Engineer: The target is inosose dehydratase: MRPRISAFPKCYLDAIAGERSMTVFEWIELAQGLPAEGLEMYDGFFTSTEDAYIDEVAAAVHRAGFVVPMLCCSPDFTNPEASQREAAVQRQLEMIRVAHRLGGEGTVCRVLSGQRYPEVEREQGIQWVRECIDQLLPTARGLGIILGLENHYKDGFWKYPEFAQKQDVFLELLNAIPETEFFGVQYDPSNAIVAGDDPIELLRAVAPRVVSMHASDRYLEEGASLESLKQSDGTLGYSSSLKHGVTGKGLNDYDAIFSILASHNYTGWISIEDGMNGMDEMRESLEFLHSMVDKYFPQA
The starting minibinder is: MSKAVKELREFLEADPERAWEELFYLVIEVKEAKVKLGEVSDEEFQELYRLVRKYLKKHFGDDWIEYLLNLFFLY

Computed backbone of the complex, before any changes:
Amino acid sequence: MRPRISAFPKCYLDAIAGERSMTVFEWIELAQGLPAEGLEMYDGFFTSTEDAYIDEVAAAVHRAGFVVPMLCCSPDFTNPEASQREAAVQRQLEMIRVAHRLGGEGTVCRVLSGQRYPEVEREQGIQWVRECIDQLLPTARGLGIILGLENHYKDGFWKYPEFAQKQDVFLELLNAIPETEFFGVQYDPSNAIVAGDDPIELLRAVAPRVVSMHASDRYLEEGASLESLKQSDGTLGYSSSLKHGVTGKGLNDYDAIFSILASHNYTGWISIEDGMNGMDEMRESLEFLHSMVDKYFPQA
Amino acid sequence: MSKAVKELREFLEADPERAWEELFYLVIEVKEAKVKLGEVSDEEFQELYRLVRKYLKKHFGDDWIEYLLNLFFLY
């Protein structure tokens, strides 16, 4: 009946998914004892999608005392080439199956809208994302997997920013998809800040449909201001003056966020997406989130 | 060696100071060559990843990991 807290190893993405100097299994062992109930997964952690390998990952997570609440994926549903959109759907169908093996029914499979290709008009992009999501829903429903569309600035592997980056496009896209049991929003307040939107205004608009949340924070470098970082397109972007840091004392108003979530009886997962300086930072952010759950979702 | 890989290697050898925009586009071209055209092997891409990582650590100081994440990972 209360939100549960999970960890995501932002400081180890390079080691696990980039350099491969740390395996996902070594991360699971390192995570033992963190004040979290789950470990969020990313498809880049895996060296195989074979059933036996995925089952081994899931078993390791369970032996360490965690569950898998979410698998992050970055499908590109707005590529102007139809064959590329079809390939993105086929890959995402595979990732839904992987999410089911990792965490079972109720696991969130995070999706994105796609890239904002210059030749793709807003209405056409919305229609393509809707068509792609519609193709995923029968499989998601059959396996009990929930699709979470994240408000997102730009996937790191993409050439162009997120298609549904800004609040108005995101809300229009969300409203075009009426499914509410197996599709919803993965809310990320820091992505809203980076996009130049108000994270609280966005949350009020999407709160009834939030199925999962990423929690992180951003800090202004001394002498910087949000106004000075705003670009001609209204975004702040990935500015060097907009730093990551421990969740709870930065630009995000977590009291307002948790108040809104509580008023909507949110019972989904909240996963940290920080810990840039290692395990101690990660632990501090997790403890902050637990304190907020205790404050806004008190046990009877 | 594909044209994209050659250009990225020449950039890294020249070692220009904090040339983020040029690095960003060169890495994009290599990623497109790897995915779309099949012209870059996993081994070659891994080598380039490590060279880019070294370049970022040298020129972007304490923030190097954020730039690396922006080039290669979810966020």

Analyst: Every structure and outcome here is a computed prediction, with no lab measurement behind it.

Engineer: Take binder mutations L68I, L71K and L74I. Leu68 rests on target Asp14, Leu71 grazes Gly156, and Leu74 meets Tyr42.

Analyst: The variant is predicted to be severely damaging, with no reliable binding pose. No single mutation can be blamed.

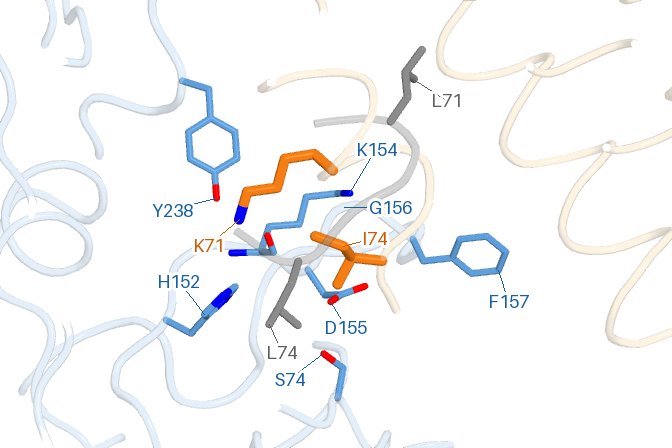
L74I and L71K near target His152 and Gly156, overlaid on the earlier pose, with old side chains gray, new ones orange and target residues blue. The close-ups each come from a single predicted structure, whose polar contacts are dashed; a bond that most other predictions lack is treated as absent in the text.

Engineer: What about R50Y, I65V and Y67I? Arg50 hydrogen-bonds to target Glu19's backbone, Ile65 contacts Met276, and Tyr67 brushes Ser240.

Analyst: It falls far behind in the prediction and cannot be placed confidently. Removing a positive charge beside target Glu19 may contribute.

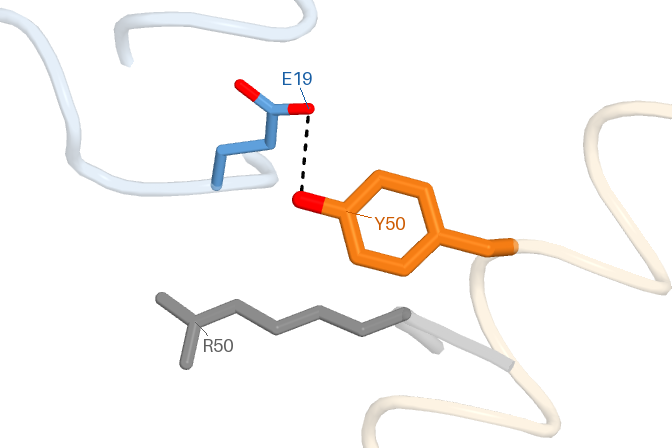
R50Y beside target Glu19.

Engineer: And L71M, F72L and Y75W? Leu71 and Phe72 skim target Gly156, Phe72 also Phe157. Tyr75 lies against target Phe8, Lys10, Leu13 and Glu273, its backbone bonding to Tyr238.

Analyst: A much weaker binder is expected, again without a dependable pose. Tryptophan might be too bulky for tyrosine's site.

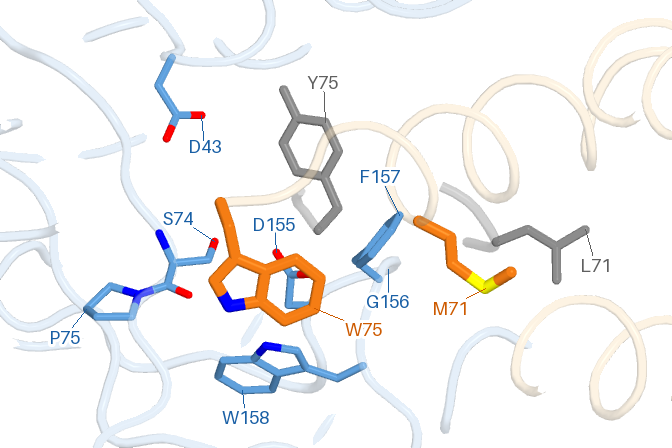
Y75W and L71M near target Ser74 and Phe157, overlaid on the earlier pose.

Engineer: Consider E32M, R50L and L68E. Glu32 grazes target Lys159, Arg50 bonds to Glu19, and Leu68 covers Asp14.

Analyst: These are predicted to be strongly deleterious, leaving the pose uncertain. The glutamate could repel target Asp14.

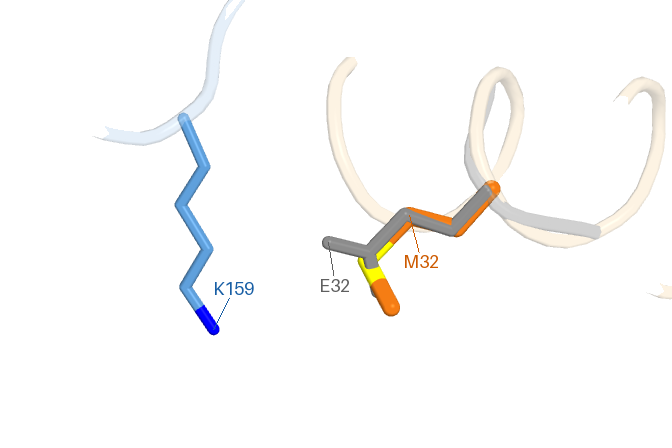
E32M near target Lys159, overlaid on the earlier pose.

Engineer: How do F45M and R53I fare? Phe45 leans on target Phe157, and Arg53 forms salt bridges with Asp14 and Glu19.

Analyst: The pair comes out far behind, with no trustworthy predicted pose. Isoleucine cannot form salt bridges, a plausible cause.

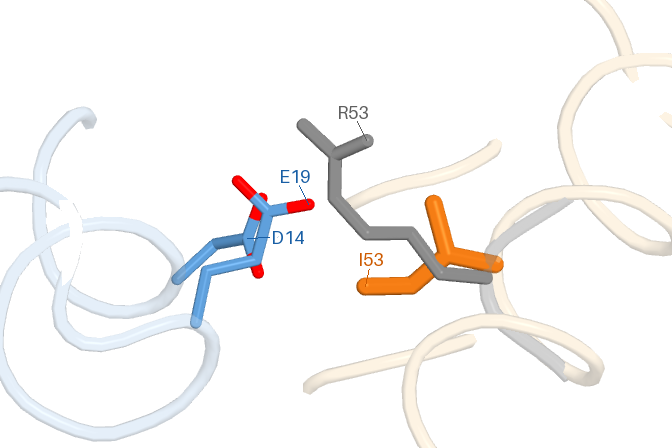
R53I near target Asp14 and Glu19, overlaid on the earlier pose.

Engineer: What of K36R and R53K? Lys36 has no lasting target contact, while Arg53 pairs with those same target acids.

Analyst: This is predicted to be highly advantageous, and it replaces the start as the incumbent. Lys53 keeps both salt bridges and Arg36 makes no stable contact, so the contacts don't explain the gain.

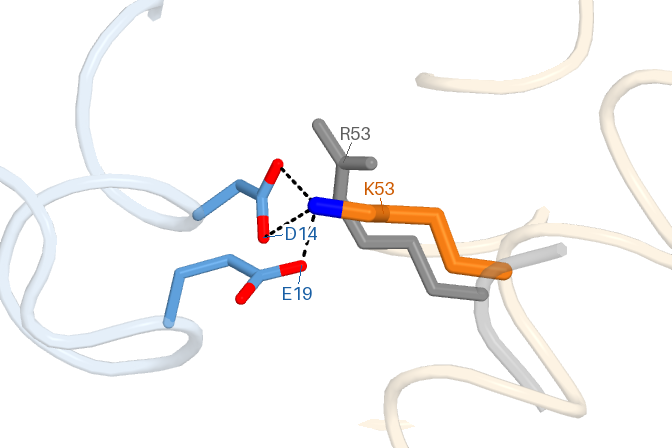
R53K with target Asp14 and Glu19.

Engineer: Next come I65L and N70I. Ile65 touches target Met276. Asn70 sits against target Gly237 and Tyr238, bonding to the latter's backbone.

Analyst: The variant is expected to be a stronger binder and becomes the incumbent. Leu65 stays on target Met276, while Ile70 retains only Gly237. Binder Lys31 and Val35 add contacts with target Phe157, which may offset losses elsewhere.

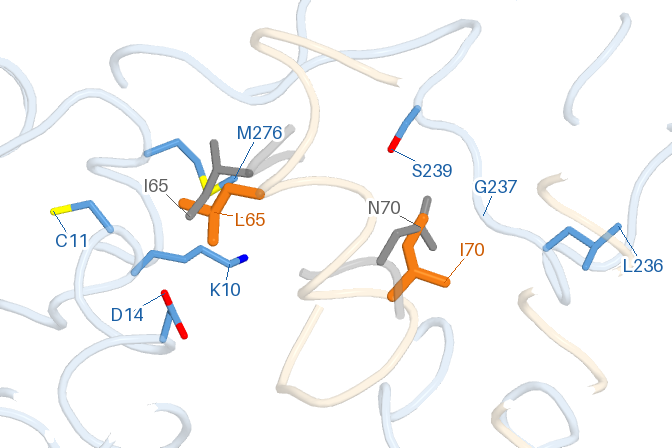
N70I and I65L near target Gly237 and Met276.

Engineer: Now L69I, I70N and L74P. Leu69 contacts target Lys10, Leu13 and Met276; Ile70 meets Gly237; Leu74 now touches Phe8, Tyr42 and Cys72.

Analyst: Together they are predicted to be beneficial and enter the incumbent. Ile69 keeps the same partners, and the restored Asn70 meets target Tyr238. Pro74 rests on target Tyr42 and makes a backbone hydrogen bond to His152. Proline may stiffen the binder's tail, though its contribution isn't isolated.

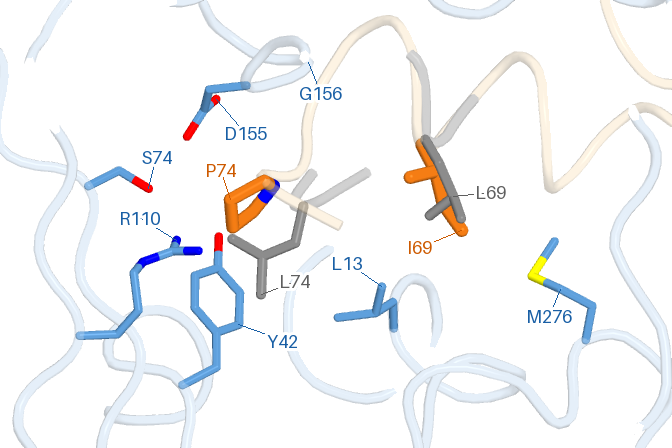
L74P and L69I near target Tyr42, Leu13 and Met276.

Engineer: What happens with F24Q and Q46H? Phe24 lies across target Lys154 and Leu236, and Gln46 bonds to Gly18's backbone.

Analyst: The variant comes out behind in the prediction. Gln24 bonds to target Leu236's backbone but leaves Lys154, and His46 loses the Gly18 bond. Binder Trp20 also loses its bond to target Leu236. The new polar contact apparently cannot compensate.

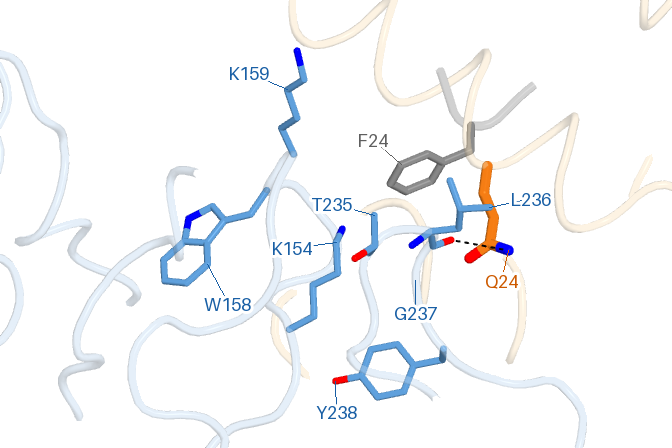
F24Q near target Lys154 and Leu236.

Engineer: And L65T with E66D? Leu65 touches target Cys11 and Met276, while Glu66 contacts His244 and Met276.

Analyst: They are predicted to be heavily damaging. Thr65 loses target Cys11, and Asp66 bonds to His244's backbone but leaves Met276. Shorter side chains probably cover this sulfur-containing patch poorly.

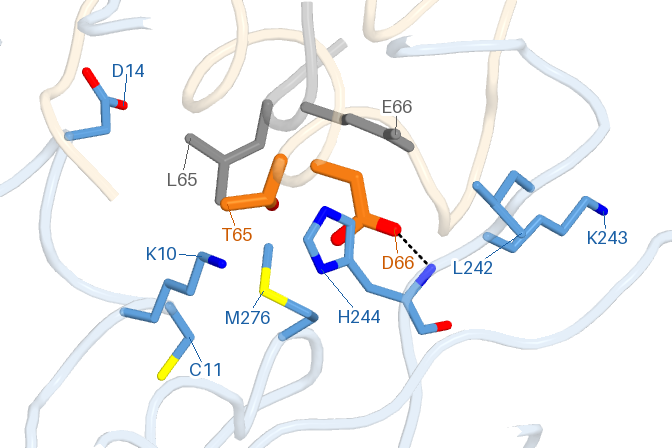
E66D and L65T near target Cys11, His244 and Met276.

Engineer: Consider F24A, Y25Q and L68V. Phe24 spans target Lys154 and Leu236, Tyr25 also meets Leu236, and Leu68 covers Asp14.

Analyst: Expect a weaker binder. Gln25 keeps its contact, but Ala24 hardly reaches target Leu236 and Val68 loses Asp14. Reduced packing is a likely cause.

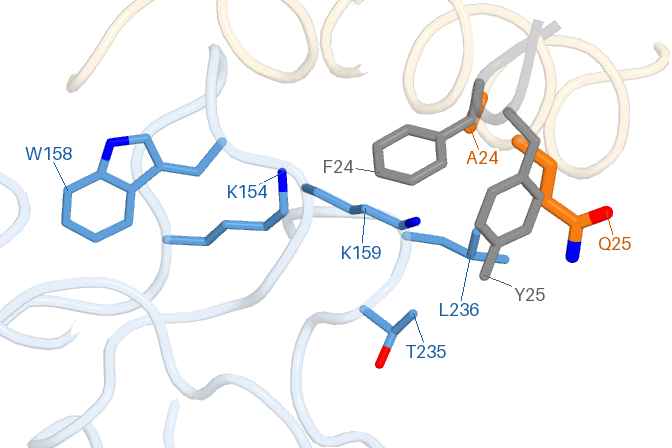
F24A and Y25Q near target Lys154 and Leu236.

Engineer: What about F24E and F72L? Phe24 has those same partners, and Phe72 lightly touches target Tyr42, Gly156 and Phe157.

Analyst: The prediction puts this far behind. Glu24 only grazes target Lys154, Leu72 leaves Tyr42, and binder Trp20, Glu21 and Tyr25 all lose target Leu236. That patch seems to need nonpolar bulk at position 24.

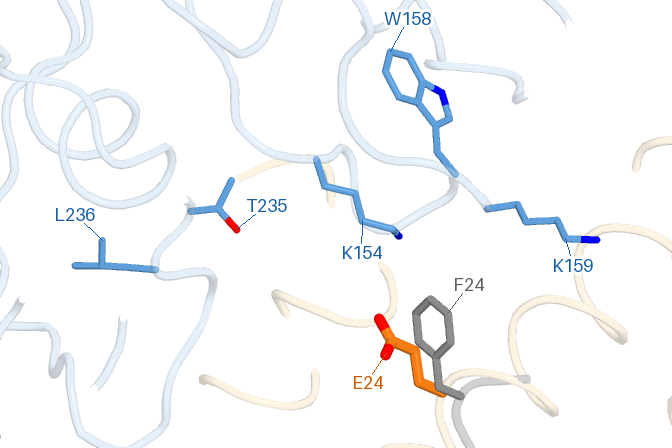
F24E near target Lys154 and Leu236.

Engineer: Take R50K, F73L and Y75F. Arg50 now forms a salt bridge with target Glu19. Phe73 contacts target Leu13, Ala17 and Tyr42. Tyr75 nestles among target Phe8, Leu13, Tyr42, Cys72 and Glu273, hydrogen-bonding to Lys10 and Glu40.

Analyst: The combination is predicted to be deleterious. Lys50 drops the salt bridge, Leu73 loses target Ala17 and Tyr42, and Phe75 keeps its packing but neither hydrogen bond. Any of these could matter, including the missing hydroxyl that suited target Glu40.

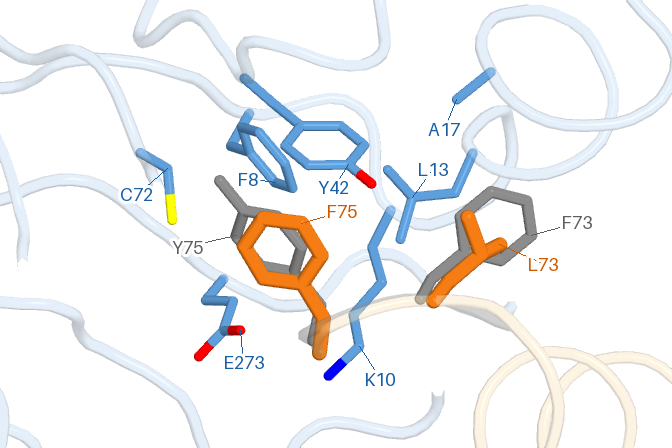
Y75F and F73L near target Phe8, Leu13 and Tyr42.

Engineer: How about L68K and F73E? Leu68 covers target Asp14, and Phe73 meets Leu13, Ala17 and Tyr42, its backbone bonding to Gly156.

Analyst: A far weaker binder is predicted. Lys68 scarcely touches target Asp14. Glu73 keeps the backbone bond and gains a salt bridge with target Lys10, but loses Ala17 and Tyr42. Charge seems a poor substitute for nonpolar packing here.

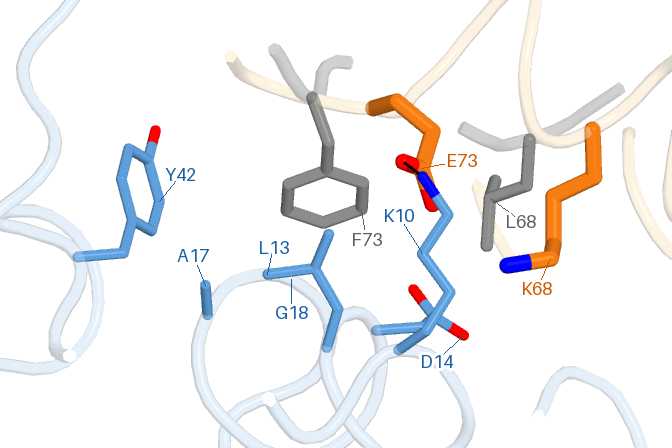
F73E and L68K near target Lys10, Asp14 and Tyr42.

Engineer: Which design leads overall?

Analyst: The incumbent carrying K36R, R53K, I65L, L69I and L74P is far ahead of the start, with a confidently predicted interface: MSKAVKELREFLEADPERAWEELFYLVIEVKEAKVRLGEVSDEEFQELYRLVKKYLKKHFGDDWLEYLINLFFPY

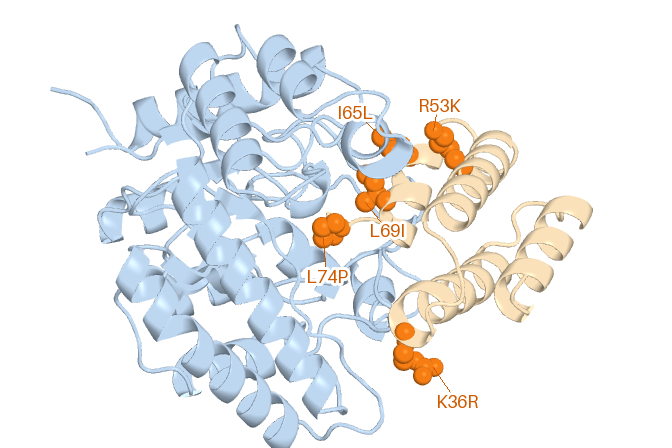
The final complex, with the target pale blue, the binder pale orange and side chains differing from the start as orange spheres.

Engineer: What does this target want from a binder?

Analyst: Mutations came in groups, so individual preferences are inferences. The predictions favor positive side chains, binder Arg50 and Lys53, facing target Glu19 and Asp14. They favor aromatic Phe24 over target Lys154 and Leu236, and nonpolar Leu65, Leu68 and Ile69 along target Cys11, Asp14, Leu13 and Met276, with Glu66 reaching His244. In the binder's tail, Phe73, Pro74 and Tyr75 gather around target Tyr42, and Tyr75 supplies a hydroxyl for target Glu40.

They disfavor removing the charge at binder position 50 or 53, shrinking 24, 65, 68 or 73, and placing charges at 24, 68 or 73, even when the target offers an opposite charge nearby.